Scientist: The binder covers a helical face and a neighboring loop and strand on an XRE family transcriptional regulator from Eubacterium, possibly one domain of it.

The target sequence is: MFYYNIKESGKRIKELRKAKGLTQEKLSEKIGISCQGLKMIECGINGARIDTFVYLAEVLDTTIDYLVLGRSCMVIDDE

The starting nanobody, numbered sequentially along its chain, is: EVQLVESGGGLVQPGGSLRLSCTASGMGAIVLKMGWYRQAPGNQRELAATIALNGRLTYADSVKGRFTISRDKNTVYLQMNSLKPEDTAVYYCHLLVSLEGSDLSTYWGQGTQVTVSS

In silico complex, binder last:
């Protein structure tokens, strides 16, 4: 069952940020939150608000579904 | 293990067209981005075209309007029209996936030669 795991979600945000070559300072600026706020989200201490996830998905070229739940319709099948 | 099977490529005259394809298979990984990078002799590997999980398309400026990337599930296609000698390169399928534990991993195809010459 998929659920919002704050720690797992934070890791997905952090890994995608790194993959795009963005610092926490630059990403927090783009999504309109403090750098400390982003740090707390990425390390799983705080959850993110819905509007923060909307901005994150747009900037990181991903979906809220992936960031929040770690799921996608784009899964490689083992065939 | 994720496996990539590339096809297409070859020799074509300037102004010609080629279509590349790349199919990903293997363990159940979440695809975050797929696409093509290219490397001409003496140059670094550079982005040609990618498609991200949210559907955003990214093209190198040098190929905009001539190349079209598309995706059908775990297969990505690159339609290359109006080819120029400057497009000559080895084209590598690129795949970014999320594995168990949300670790990201990058996979590359073996490369497909595209040569545009008179």
């Amino acid at each position: 069952m998929f659920y919002y795991n704050i720690k797992e979600s934070g890791k997905r945000i952090k890994e995608l940020r790194k993959a795009k070559g963005l610092t926490q300072e630059k990403l927090s600026e783009k999504i309109g939150i403090s750098c400390q706020g982003l740090k707390m989200i990425e390390c799983g201490i705080n959850g993110a608000r819905i509007d923060t996830f909307v901005y994150l998905a747009e900037v990181l070229d991903t979906t809220i579904d992936y960031l929040v739940l770690g799921r996608s319709c784009m899964v490689i099948d083992d065939e | 293990e994720v496996q990539l099977v590339e096809s297409g490529g070859g020799l074509v005259q300037p102004g010609g067209s080629l279509r590349l394809s790349c199919t990903a298979s293997g363990m159940g990984a979440i695809v975050l981005k797929m696409g093509w990078y290219r490397q001409a002799p003496g140059n670094q590997r550079e982005l040609a075209a990618t498609i991200a999980l949210n559907g955003r398309l990214t093209y190198a400026d040098s190929v905009k309007g001539r190349f079209t990337i598309s995706r059908d599930k775990n297969t990505v296609y690159l339609q290359m029209n109006s080819l120029k000698p400057e497009d000559t390169a080895v084209y590598y399928c690129h795949l970014l996936v999320s594995l168990e534990g949300s670790d990201l991993s990058t996979y590359w195809g073996q490369g497909t030669q595209v040569t545009v010459s008179s």

How do they meet?

Colleague: CDR1 pairs with the target's strand, CDR2 sits by its E58 and D61, and CDR3 reaches the helix carrying its K11. All structures and effects here come from computed predictions of the interface, not from measurements.

Scientist: What about L32F/L53N? Both binder leucines touch target Y66, and L53 also meets target T62, T63 and M74.

Colleague: That candidate ranks lower, so the start remains our working design. No reliable pose emerges, and I can't separate the added bulk at 32 from the added polarity at 53.

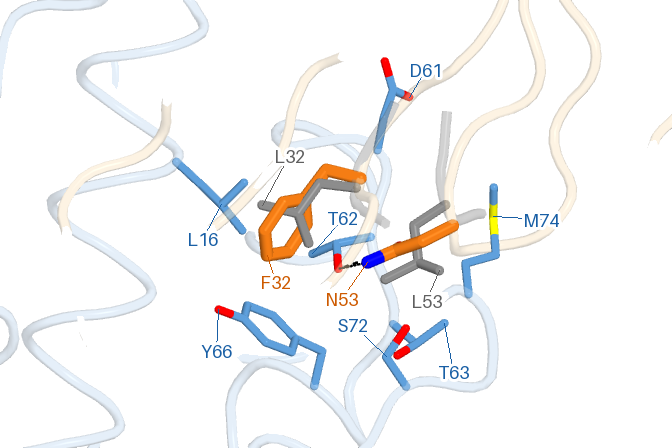
L32F/L53N near target Y66 and M74, with old side chains gray, new ones orange and target residues blue. Only one of the repeated predictions is pictured each time, with dashes for its possible hydrogen bonds; the text goes by what most predictions agree on, which may be fewer bonds.

Scientist: And L53A/L96D? It changes that same CDR2 leucine, plus a CDR3 leucine with no lasting target contact.

Colleague: It is expected to hurt greatly. The placement is uncertain, but alanine offers little packing, and aspartate may be costly if partly buried.

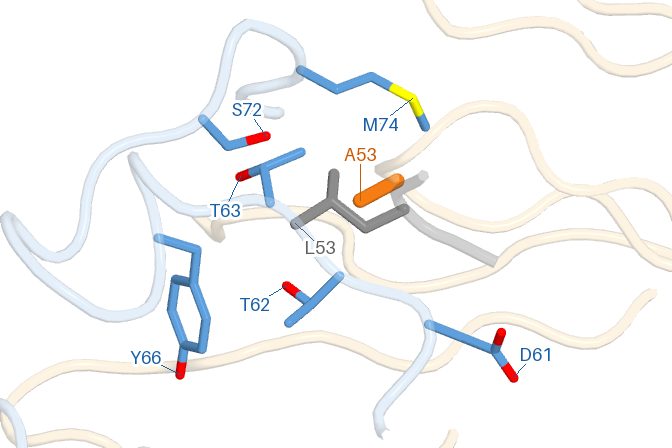
L53A beside target T62, T63, Y66 and M74.

Scientist: What of R56M/L104F? In CDR2, R56 forms salt bridges with target E58 and D61, while CDR3's L104 rests against target E15 and L16.

Colleague: This ranks far lower, with no dependable pose. Methionine cannot pair with those acids, a plausible cost, though the larger ring at 104 may contribute.

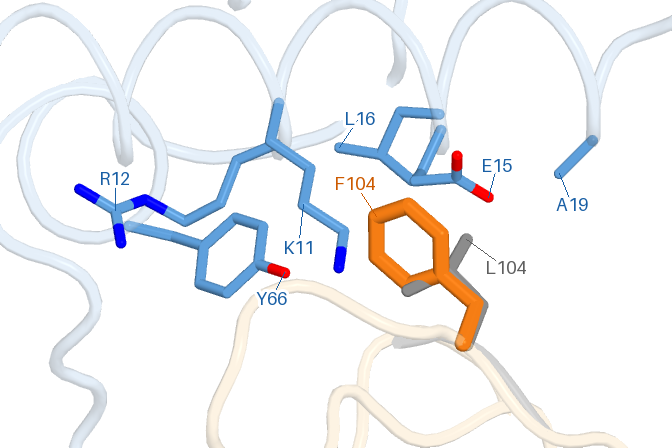
L104F overlaid on the earlier design's pose, near target E15 and L16.

Scientist: Then R56Y/V97W, changing that arginine and a CDR3 valine that grazes target I76?

Colleague: It also ranks far lower, and its contacts are unclear. Both candidates altering R56 remove a positive charge facing acids, which suggests the charge matters, although neither isolates it.

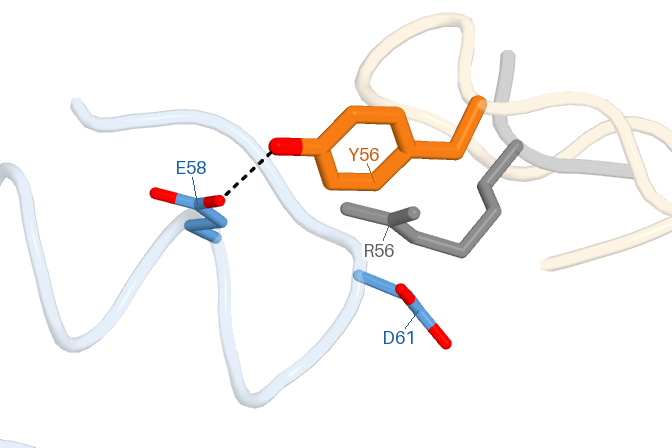
R56Y beside target E58 and D61.

Scientist: How about I30Y/L104F? CDR1's I30 lies against target Y66 and R71, and L104 against the target helix.

Colleague: The pair is expected to hurt badly. Two aromatic rings may crowd sites that suit smaller side chains, but without a trustworthy pose that is a guess.

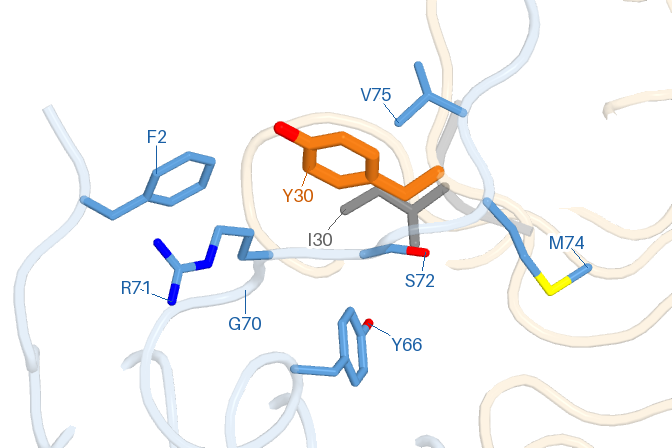
I30Y near target Y66, R71 and S72.

Scientist: And L32S/N54I? CDR1's L32 touches target Y66, and CDR2's N54 touches target D61 and T62.

Colleague: It ranks far lower, so we still keep the start. The binder can't be placed with confidence. Perhaps serine gives up hydrophobic contact, or isoleucine suits the polar loop poorly.

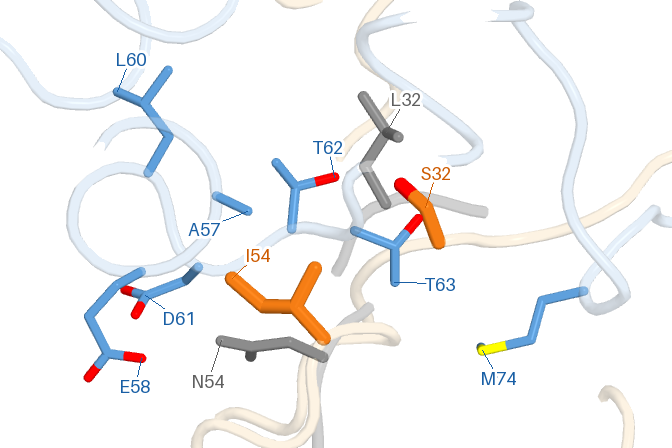
L32S/N54I overlaid on the earlier design's pose, near target D61 and T62.

Scientist: What about G28Y/S102A? CDR1's G28 makes a backbone hydrogen bond with target I76, and CDR3's S102 touches target K11.

Colleague: This ranks higher and becomes the working design. Y28 lies against target V75 in place of that bond, and A102 meets target K11 and R12. Either may add useful nonpolar contact, since even lysine and arginine have hydrocarbon stems.

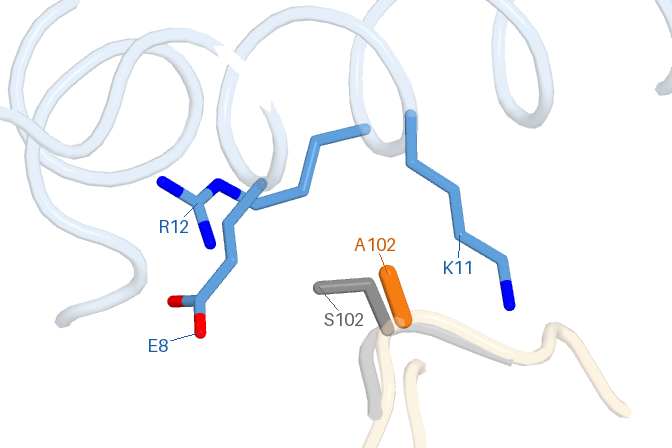
S102A beside target E8, K11 and R12.

Scientist: From there, L32F/A52Y? L32 now touches target L16 and Y66, and CDR2's A52 touches target D61.

Colleague: It is expected to hurt considerably. Both rings keep those partners and CDR1 gains contacts, but binder S98 loses target Y66 and framework V2 loses target I76. The extra bulk may displace other parts of the interface.

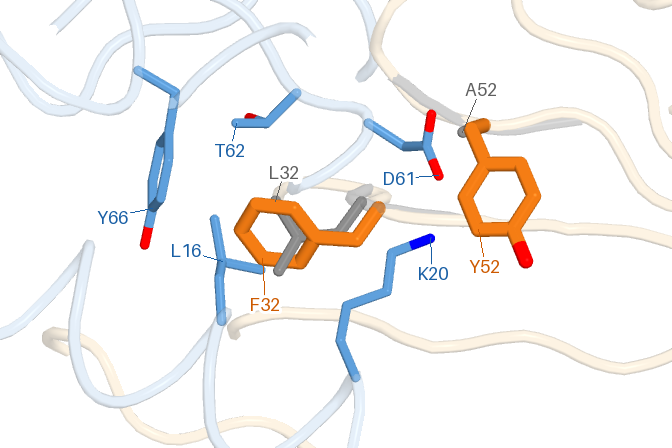
L32F/A52Y near target L16, D61 and Y66.

Scientist: And S98M/A102Y in CDR3? S98 hydrogen-bonds to target Y66, and A102 sits against target K11 and R12.

Colleague: That ranks far lower. M98 touches target E15 instead, and Y102 hydrogen-bonds to target E8 and R12. However, binder G101 loses its bond to target K11, and CDR2 sheds contacts. The new interactions apparently don't repay the lost ones.

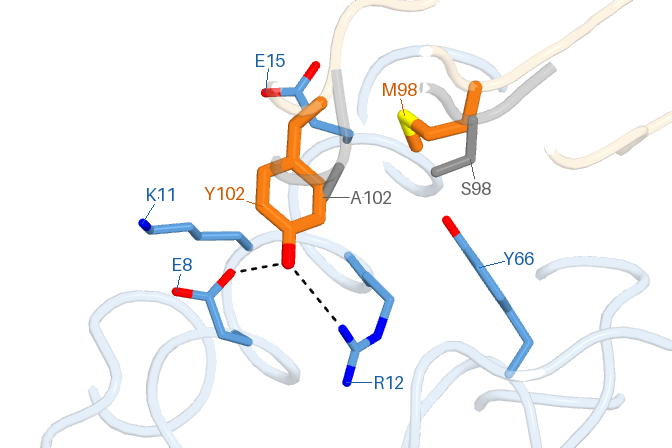
S98M/A102Y near target E8, R12, E15 and Y66.

Scientist: What about L53I/L96S? L53 still spans target T62, T63, Y66 and M74, while L96 just brushes target A19.

Colleague: It ranks lower. I53 keeps only target T62 and M74, S96 makes no stable contact, and binder D103 loses its salt bridge to target K11. Isoleucine's earlier branch may cost packing without offering anything in return.

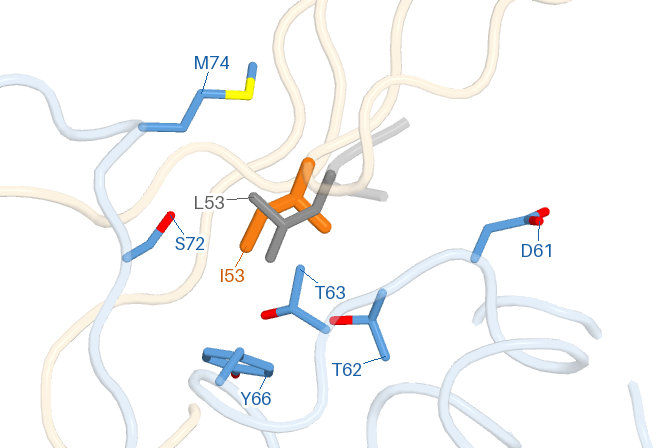
L53I beside target T62, T63, Y66 and M74.

Scientist: Consider M27R/I30D in CDR1. M27 skims target I76, D77 and D78, and I30 leans on target Y66 and R71.

Colleague: It is expected to hurt a lot. R27 only grazes target I76, and D30 trades the isoleucine's partners for a hydrogen bond to target S72. Losing hydrophobic cover over target Y66 is a plausible cause.

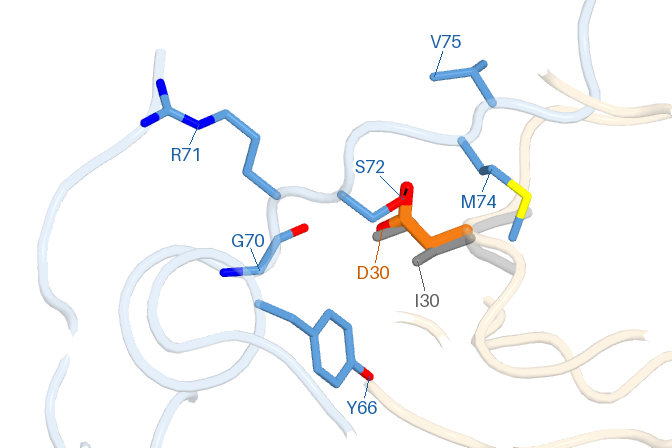
I30D near target Y66, R71 and S72.

Scientist: And L53N/L95E? L53 has the same partners, and CDR3's L95 lightly touches target I76.

Colleague: This is expected to help, and both changes carry forward. N53 hydrogen-bonds to target T62 and S72, E95 stays marginal, and CDR1 gains contacts with target S72, V75 and M74. Asparagine may suit those two hydroxyl groups. Since L53N ranks lower alongside L32F, its context evidently matters.

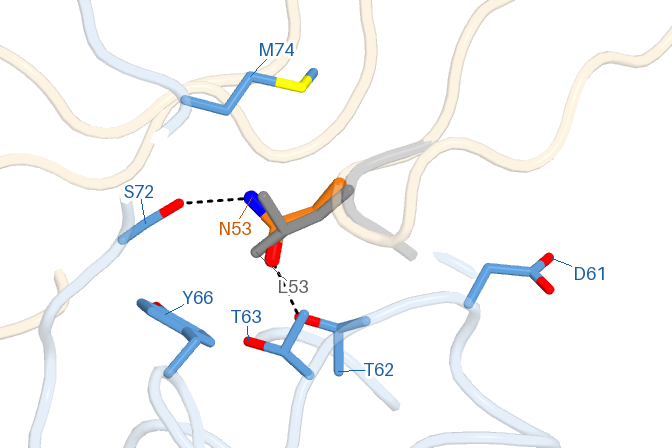
L53N beside target T62, S72 and M74.

Scientist: What of M27Y/V31D? M27 brushes target I76 and D78. V31, also in CDR1, pairs its backbone with target M74 and nestles against target M74, V75 and I76.

Colleague: It ranks far lower and yields no reliable pose. Burying a charge against that hydrophobic strand is probably costly, though Y27 may share the blame.

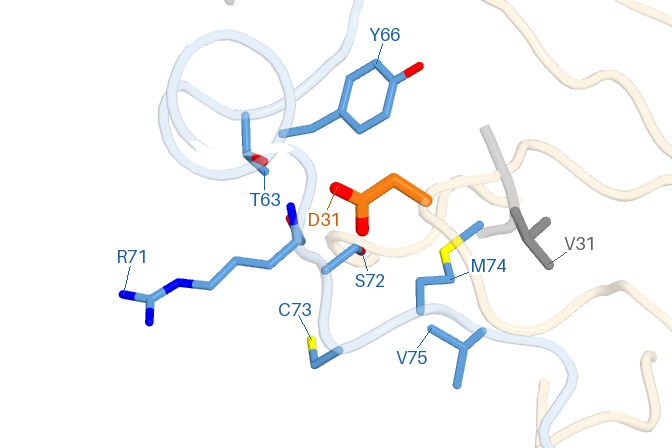
V31D overlaid on the earlier design's pose, near target M74 and V75.

Scientist: How about K33E/L99Y? Neither K33 in CDR1 nor L99 in CDR3 consistently touches the target.

Colleague: It ranks higher and becomes the working design. E33 forms a salt bridge with target K20, while Y99 makes no lasting contact. Binder L96 settles against target A19, although D103 loses its bridge to target K11. Charge matching at 33 is the likeliest explanation, but it isn't tested alone.

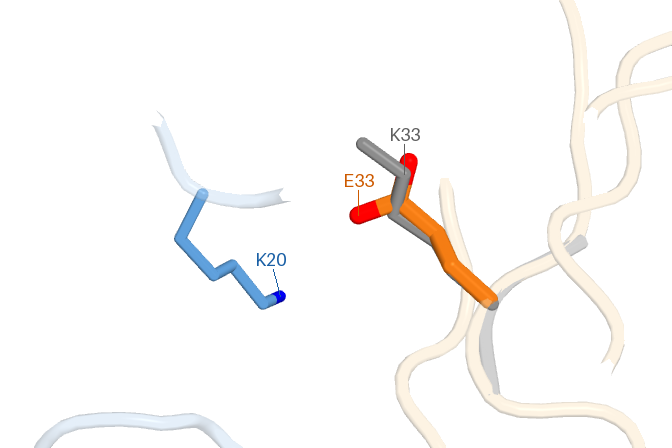
K33E beside target K20.

Scientist: And N53Q/E95L? N53 hydrogen-bonds to target T62 and S72 and pairs backbones with target D61, while E95 grazes target I76.

Colleague: That is expected to hurt. Q53 keeps the bonds to target T62 and S72 but not D61. Binder framework R71 loses a bond to target V75's backbone, and L96 loses its packing against target A19. The longer amide may shift the fit, or glutamate at 95 may matter in ways the contacts don't show.

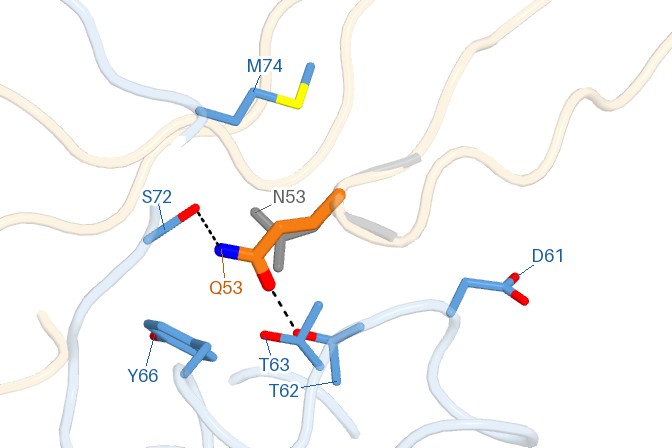
N53Q near target D61, T62, Y66 and S72.

Scientist: What about A102S/L104I? A102 touches target K11 and R12, and L104 touches target E15 and L16.

Colleague: It ranks lower. Both positions keep their partners, and target K11 gains a hydrogen bond from S102 and a salt bridge from D103. Yet binder N53 loses its bonds to target D61 and S72, and binder R71 its bond to target V75. Local gains may come at the expense of the fit elsewhere.

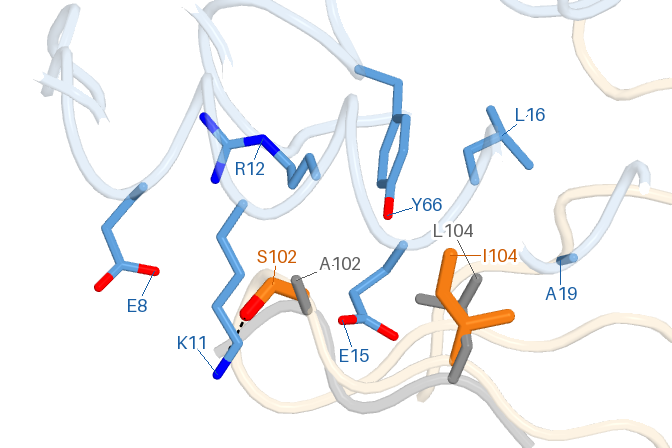
A102S/L104I near target K11, R12, E15 and L16.

Scientist: Which design comes out best overall?

Colleague: The one carrying G28Y/K33E/L53N/L95E/L99Y/S102A. It ranks far higher than the start, with a confidently predicted interface.

Its sequence is: EVQLVESGGGLVQPGGSLRLSCTASGMYAIVLEMGWYRQAPGNQRELAATIANNGRLTYADSVKGRFTISRDKNTVYLQMNSLKPEDTAVYYCHELVSYEGADLSTYWGQGTQVTVSS

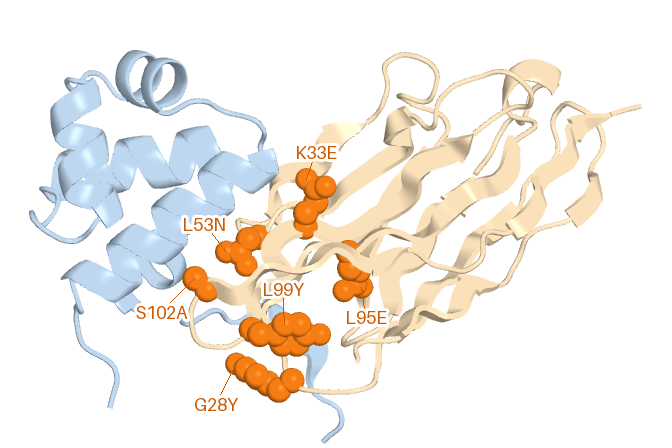
The final complex, with the target pale blue, the binder pale orange and side chains that differ from the start as orange spheres.

Scientist: So what does this target want from a binder?

Colleague: Changes come in pairs, so individual preferences are inferred. The predictions favor a CDR1 that pairs its backbone with the target strand, with hydrophobic V31 and Y28 against it and aliphatic I30 and L32 on target Y66. They favor complementary charges, with binder R56 facing target E58 and D61, and binder E33 facing target K20. Short polar side chains suit the hydrogen-bonding sites: binder N53 at target T62 and S72, and binder S98 at target Y66. Along the target helix, they favor a small A102 and leucine at 104. E95 and Y99 come along without a clear interface role.

The predictions disfavor acids at binder positions 30 and 31, losing the charge at 56, and aromatic bulk at 30, 32, 52, 102 or 104. They also caution against gaining a new contact at the cost of established ones across the interface.